The target is a PepSY domain-containing protein from Dolosicoccus paucivorans, possibly a single domain of it.

Target sequence: MKNTVKYLGLALLTSSALTLSPLAFAEESSTVETSTEQAATEQSAVISFEDALKVYKEKYPDTDLESVKLKQDKGRWIYDFDGIDDMSEYSLKIDAETKEIIKEKVKELDKDEQNGVEREKEKINLDGIVSKEEAEKIAKEEAGADAGEIEKWELDRDGELTVWEIKFKNAGTETKVKIDAHDKKVLKVDLDD

Starting binder: NEEEELEDELGGPYEPNTVPIDYDRLKGYSQEETERMIRERYRRYPPSMLPLALRLYREYLRQ

Folding the sequences together gives this model.
Amino acid sequence: MKNTVKYLGLALLTSSALTLSPLAFAEESSTVETSTEQAATEQSAVISFEDALKVYKEKYPDTDLESVKLKQDKGRWIYDFDGIDDMSEYSLKIDAETKEIIKEKVKELDKDEQNGVEREKEKINLDGIVSKEEAEKIAKEEAGADAGEIEKWELDRDGELTVWEIKFKNAGTETKVKIDAHDKKVLKVDLDD
Amino acid sequence: NEEEELEDELGGPYEPNTVPIDYDRLKGYSQEETERMIRERYRRYPPSMLPLALRLYREYLRQ
Repeated sequence: MKNTVKYLGLALLTSSALTLSPLAFAEESSTVETSTEQAATEQSAVISFEDALKVYKEKYPDTDLESVKLKQDKGRWIYDFDGIDDMSEYSLKIDAETKEIIKEKVKELDKDEQNGVEREKEKINLDGIVSKEEAEKIAKEEAGADAGEIEKWELDRDGELTVWEIKFKNAGTETKVKIDAHDKKVLKVDLDD
Repeated sequence: NEEEELEDELGGPYEPNTVPIDYDRLKGYSQEETERMIRERYRRYPPSMLPLALRLYREYLRQ
């Protein structure tokens, strides 16, 4: 589970932009109108990150998140949560349209990982992050119109940062935009064609 | 083969201290059939995993 390459597994999901300063929000909103329509269309059948997080937290209330991904698997949209407490890691895959739990995995941590060691190393910080929708808007502006459709949203840890990664795909080209989830800065843009 | 079939139906190969459950694949089985598959899988492995696997499955059924 935690052998998933963190810097490789970039994309998606977020809570509200309301914790960002009004100044940063105002600057971003002036450039985001077109992106809002696309985000709304893509989410007409897909539940919100907040609703998916609620399903996860009902099952694992006393955990921290390590990552969350929204991506397609075999033609359907899936929220894929990884979480951790002092004793175990948890994986939960949720159908993004129905909220149905598709798959679950529980792994007991090794003794040297227990009691907060792995938890502190792997957890992300959800306090004050920009929303999935805001990160998506920033990523679309940065990637440009030719980047194609979003294939994956990921929220994960990169060093001490909590980071959104939005993956676009257009034919044989992939574009990844990495954004600091707290201050909205674009950290990296990778074009792979 | 039966070992590979149990791995597919129960959500993947054995890993130490790890219980995977794939609920999509289990939809075609009764509770009795599923619990029998879980018991067969963990017969060869440390017995401490069996209570965890049964608890997870039974909690899922109560949803």

Every structure and every effect on binding described here came from computation, with none measured in an experiment.

## Candidate 1: position 20

Changing proline 20 to threonine increased predicted affinity greatly. Both residues lay against the target's Lys105, but threonine generally suits a strand better, which may have helped the binder's first strand settle. Binder Glu15 gained a salt bridge to Lys105, Asp22 met target Lys103, and Leu56 shifted from target Val106 to Glu104, while Gly11 lost its hydrogen bond to Lys103. This became the current lead.

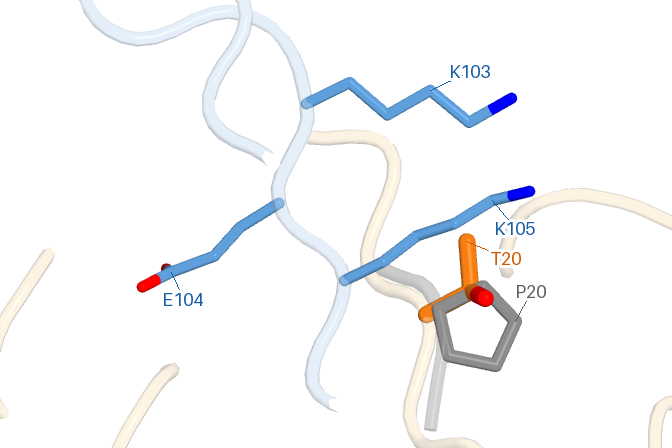
Proline 20 to threonine beside Lys103, Glu104 and Lys105, with the old side chain gray, the new one orange and target residues blue. Here and below, any dashes link polar atoms that lie close in one sampled model; the description keeps to bonds found in a majority of the models.

## Candidate 2: position 21

Isoleucine 21 to aspartate was far inferior by the score. Isoleucine had formed a backbone hydrogen bond with target Glu104, whereas the variant could not be placed reliably. A negative charge probably fitted poorly near the target's hydrophobic Ile78 and acidic Asp73 and Glu104.

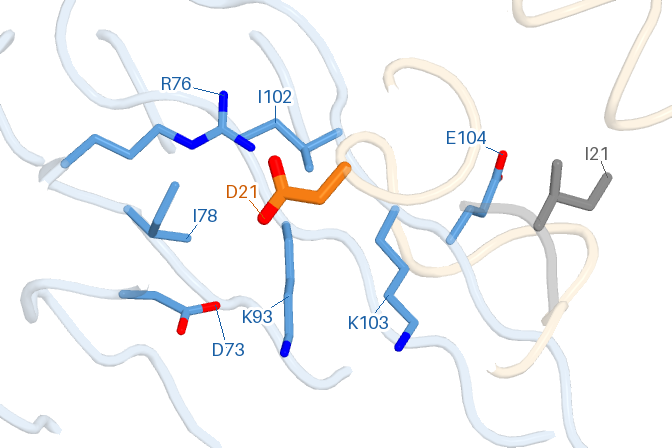
Isoleucine 21 to aspartate, overlaid on the earlier pose, near target Asp73, Ile78, Ile102 and Glu104.

## Candidate 3: position 19

With valine 19 changed to tryptophan, predicted affinity fell sharply. The backbone bond to target Val106 survived, and the ring added contact there. However, binder Thr20 lost touch with target Lys105, as did Asp24 with Ile102, suggesting that the bulk disturbed the strand's fit.

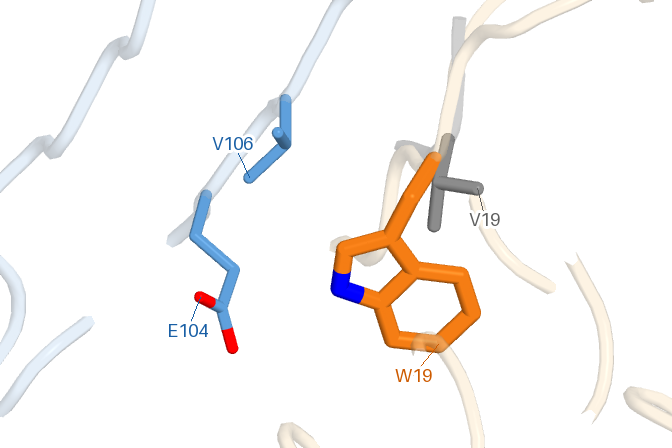
Valine 19 to tryptophan beside target Glu104 and Val106.

## Candidate 4: position 19 again

Valine 19 to alanine left predicted affinity essentially unchanged, and valine stayed. Alanine kept the backbone bond to target Val106, which binder Leu56 now also touched, while Asp24 lost contact with target Ile102. This position seemed to work through its backbone, tolerating a smaller side chain better than a much larger one.

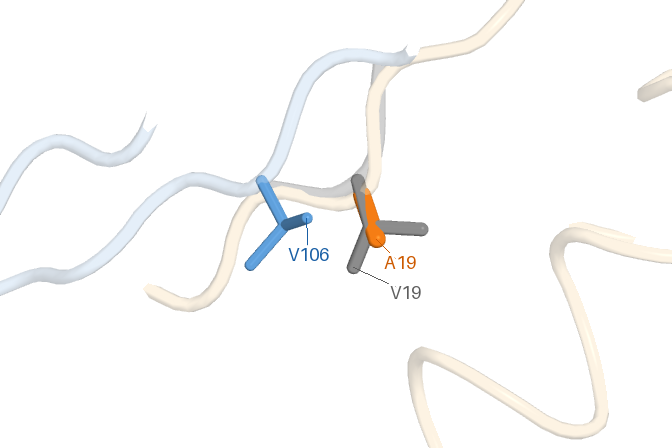
Valine 19 to alanine beside target Val106.

## Candidate 5: positions 21, 49 and 52

Isoleucine 21 to methionine, methionine 49 to tyrosine and leucine 52 to phenylalanine together scored level with the current lead and were not kept. Met21 preserved the backbone bond to target Glu104. In the binder's third helix, Tyr49 turned a marginal contact with target Glu108 into a hydrogen bond, and Phe52, like leucine, rested on Val106. Binder Thr18 lost contact with target Lys107. Gains and losses may have cancelled.

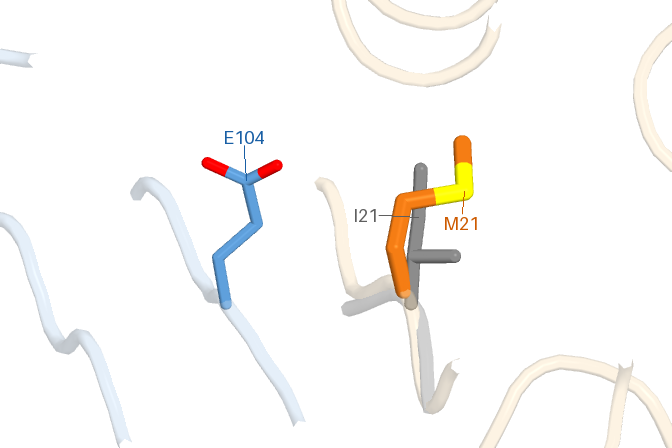
Isoleucine 21 to methionine beside target Glu104.

## Candidate 6: positions 17, 22 and 56

Predicted affinity dropped steeply with asparagine 17 to serine, aspartate 22 to phenylalanine and leucine 56 to phenylalanine. Yet Ser17 added a hydrogen bond to target Glu108, Phe22 still met Lys103, and Phe56 reached Val106 as well as Glu104. The contacts did not explain the loss, and no single change could be blamed.

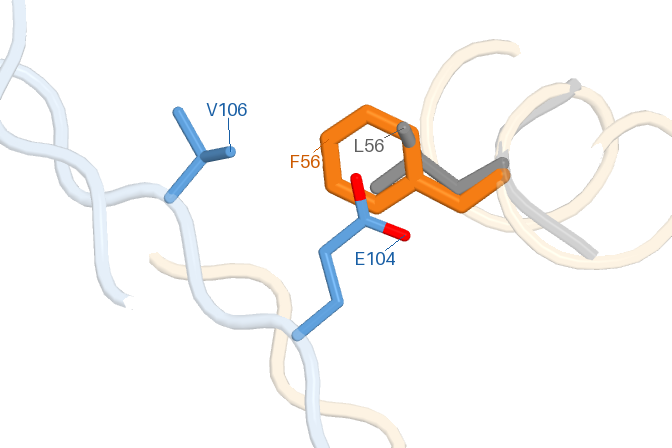
Leucine 56 to phenylalanine beside target Glu104 and Val106, with the old binder overlaid on the new pose.

## Candidate 7: position 60

Tyrosine 60 to histidine made no appreciable difference to the score and was set aside. From the third helix, tyrosine had only grazed target Glu100 and Ile101, and histidine just brushed Ile101. There was apparently little to lose.

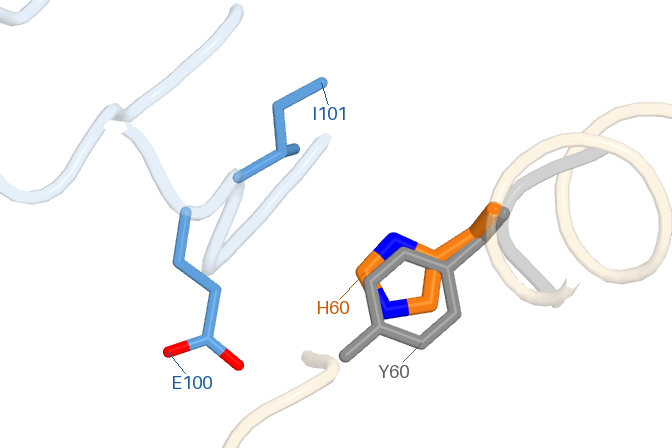
Tyrosine 60 to histidine near target Glu100 and Ile101.

## Candidate 8: position 59

Predicted affinity held steady when glutamate 59 became glutamine, so the current lead stood. The neutral amide gave up a salt bridge with the target's Lys59 and kept only faint contact. That charge pair evidently contributed little, as is common for bridges exposed to water.

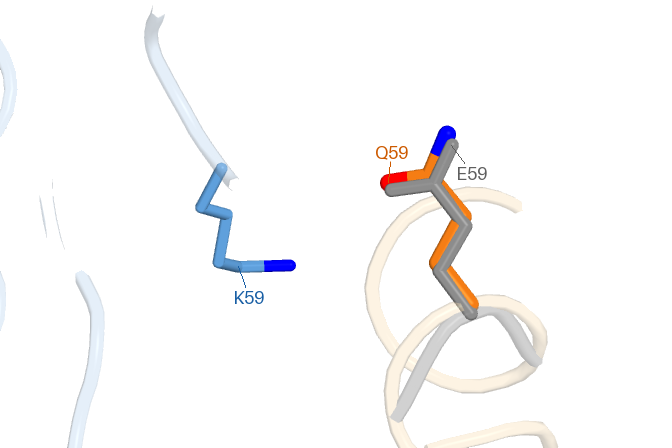
Glutamate 59 to glutamine near target Lys59.

## Candidate 9: positions 15, 22 and 24

Glutamate 15 to glutamine, aspartate 22 to glutamate and aspartate 24 to tryptophan gave a design far inferior by the score, with no dependable binding geometry. The changes removed the acids that had paired with target Lys105 (Glu15) and Arg76 (Asp24), and lengthened the one beside Lys103. Losing those salt bridges was a plausible cause, though the effects could not be separated.

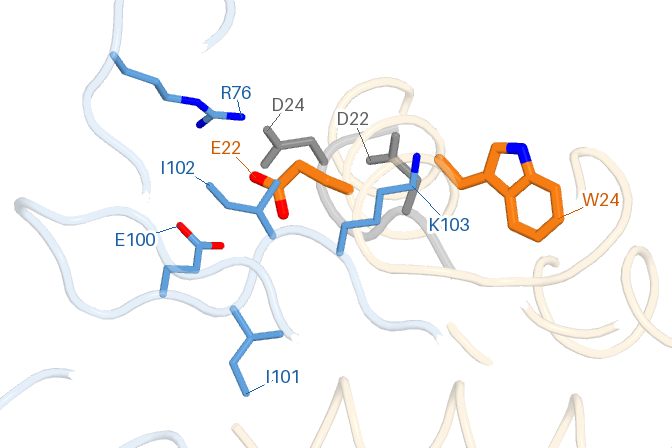
Aspartate 24 to tryptophan and aspartate 22 to glutamate, overlaid on the earlier pose, near target Arg76, Ile102 and Lys103.

## Candidate 10: position 24

Aspartate 24 to glutamate left predicted affinity about the same. The longer acid, in the loop after the binder's first strand, kept the salt bridge to target Arg76 and the contact with Ile102, and its backbone gained a hydrogen bond to Ile102. Either acid appeared to serve, and aspartate stayed for now.

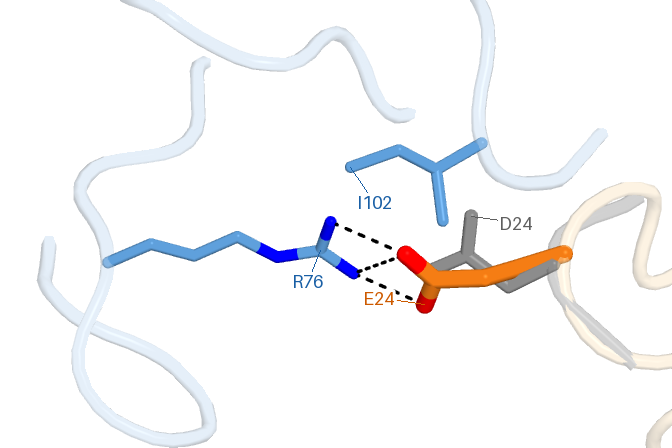
Aspartate 24 to glutamate beside target Arg76 and Ile102.

## Candidate 11: positions 17, 22 and 24

Combining asparagine 17 to leucine, aspartate 22 to isoleucine and aspartate 24 to lysine decreased predicted affinity severely, and the binder's placement became uncertain. Previously, Asn17 had bonded to the backbone of target Glu108, and Asp22 had touched Lys103. Lys24 put a positive charge where an acid had paired with target Arg76, making repulsion a likely contributor, though the other changes may have mattered too.

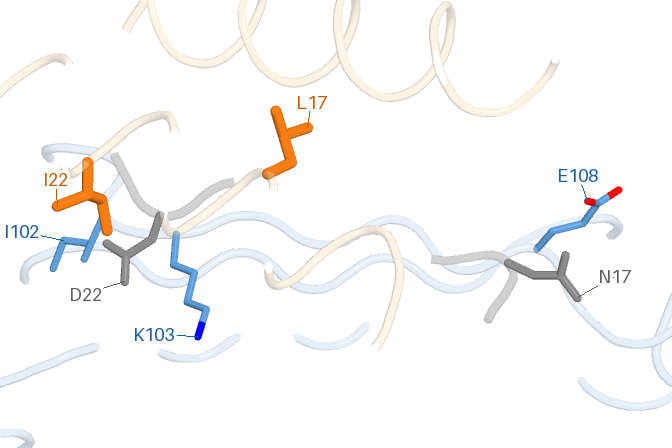
Asparagine 17 to leucine and aspartate 22 to isoleucine, overlaid on the earlier pose, near target Ile102, Lys103 and Glu108.

## Candidate 12: positions 9, 22 and 24

Glutamate 9 to leucine, aspartate 22 to asparagine and aspartate 24 to glutamate proved superior by the score, and all were carried into the new current lead. Position 9, in the first helix, made no lasting target contact before or after. Asn22 only skimmed target Ile102 and Lys103, while binder Thr20 and Tyr23 gained contact with Lys103. Glu24 again held target Arg76 and bonded to the Ile102 backbone. Since Glu24 alone had been neutral, the gain seemed to require at least one of the other changes.

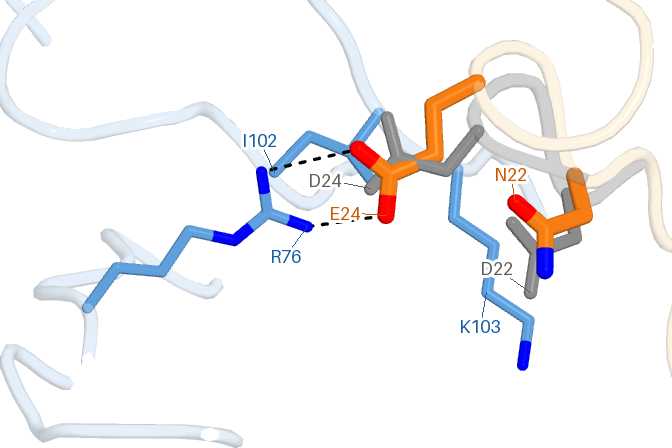
Aspartate 24 to glutamate and aspartate 22 to asparagine beside target Arg76, Ile102 and Lys103.

## Candidate 13: position 63

The score hardly moved with glutamine 63 to serine, which was not adopted. The binder's last residue had made glancing contact with target Ile101, and the shorter serine made nothing consistent, suggesting that this end mattered little.

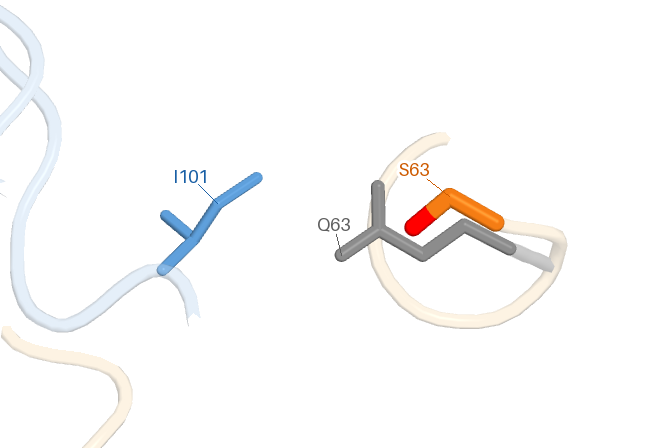
Glutamine 63 to serine near target Ile101.

## Candidate 14: position 24 again

Glutamate 24 to alanine caused a large decrease in predicted affinity and left no trustworthy model of the complex. Glutamate had engaged target Arg76 and Ile102, and a methyl group could not form the salt bridge. Made alone, this change gave the clearest evidence that the acid anchored the loop.

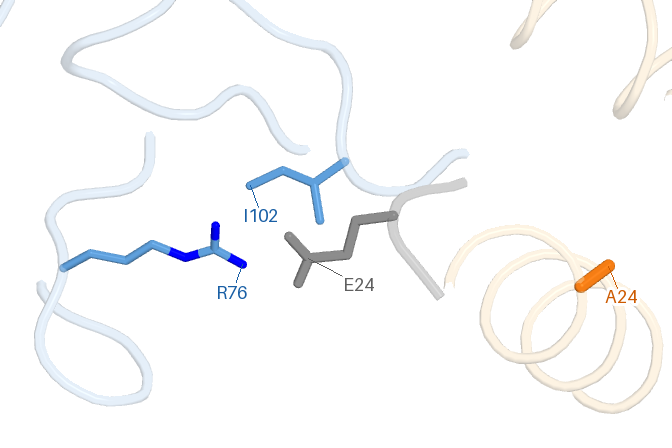
Glutamate 24 to alanine, overlaid on the earlier pose, near target Arg76 and Ile102.

## Candidate 15: position 52

Leucine 52 to phenylalanine was markedly inferior by the score. Both side chains sat against target Val106, so the contacts offered no explanation. The same change had been tolerated in candidate 5, alongside Met21 and Tyr49 on an earlier lead, so the ring's fit may have depended on its surroundings.

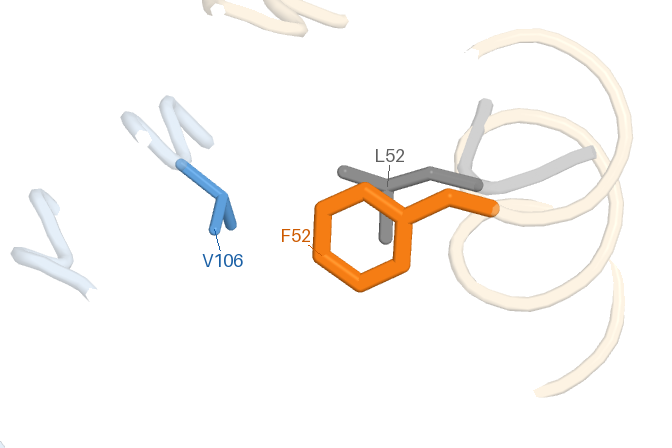
Leucine 52 to phenylalanine beside target Val106.

## What the target wants

The best design was candidate 12, carrying Leu9, Thr20, Asn22 and Glu24. It was far superior to the start by the score, and its interface was predicted with confidence.

Final binder: NEEEELEDLLGGPYEPNTVTINYERLKGYSQEETERMIRERYRRYPPSMLPLALRLYREYLRQ

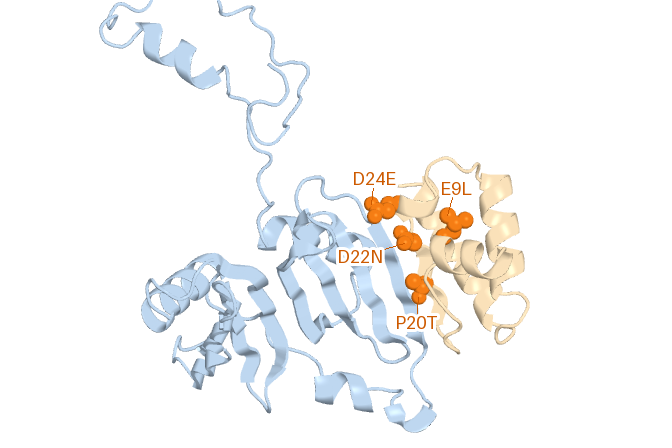
The final complex, with the target pale blue, the binder pale orange and side chains that differ from the start as orange spheres.

The predictions favored a binder running alongside the target's strand from Ile102 to Glu108, with backbone hydrogen bonds from binder positions 17, 19, 21, 23 and 24. Along that stretch, they favored a compact side chain at 19, threonine over proline at 20, a hydrophobic residue at 21, and an acid at 24 facing target Arg76.

Binder Tyr23 covered target Ile101 through Glu104, Thr18 met Lys105 and Lys107, and Lys27 paired with Glu100, though none of these was varied. Glu15 paired with target Lys105, and Leu52 and Leu56 covered Val106. Positions 59, 60 and 63 tolerated the changes tried.

The predictions argued against tryptophan at 19, aspartate at 21, removing the acid at 24, and phenylalanine at 52 on its own.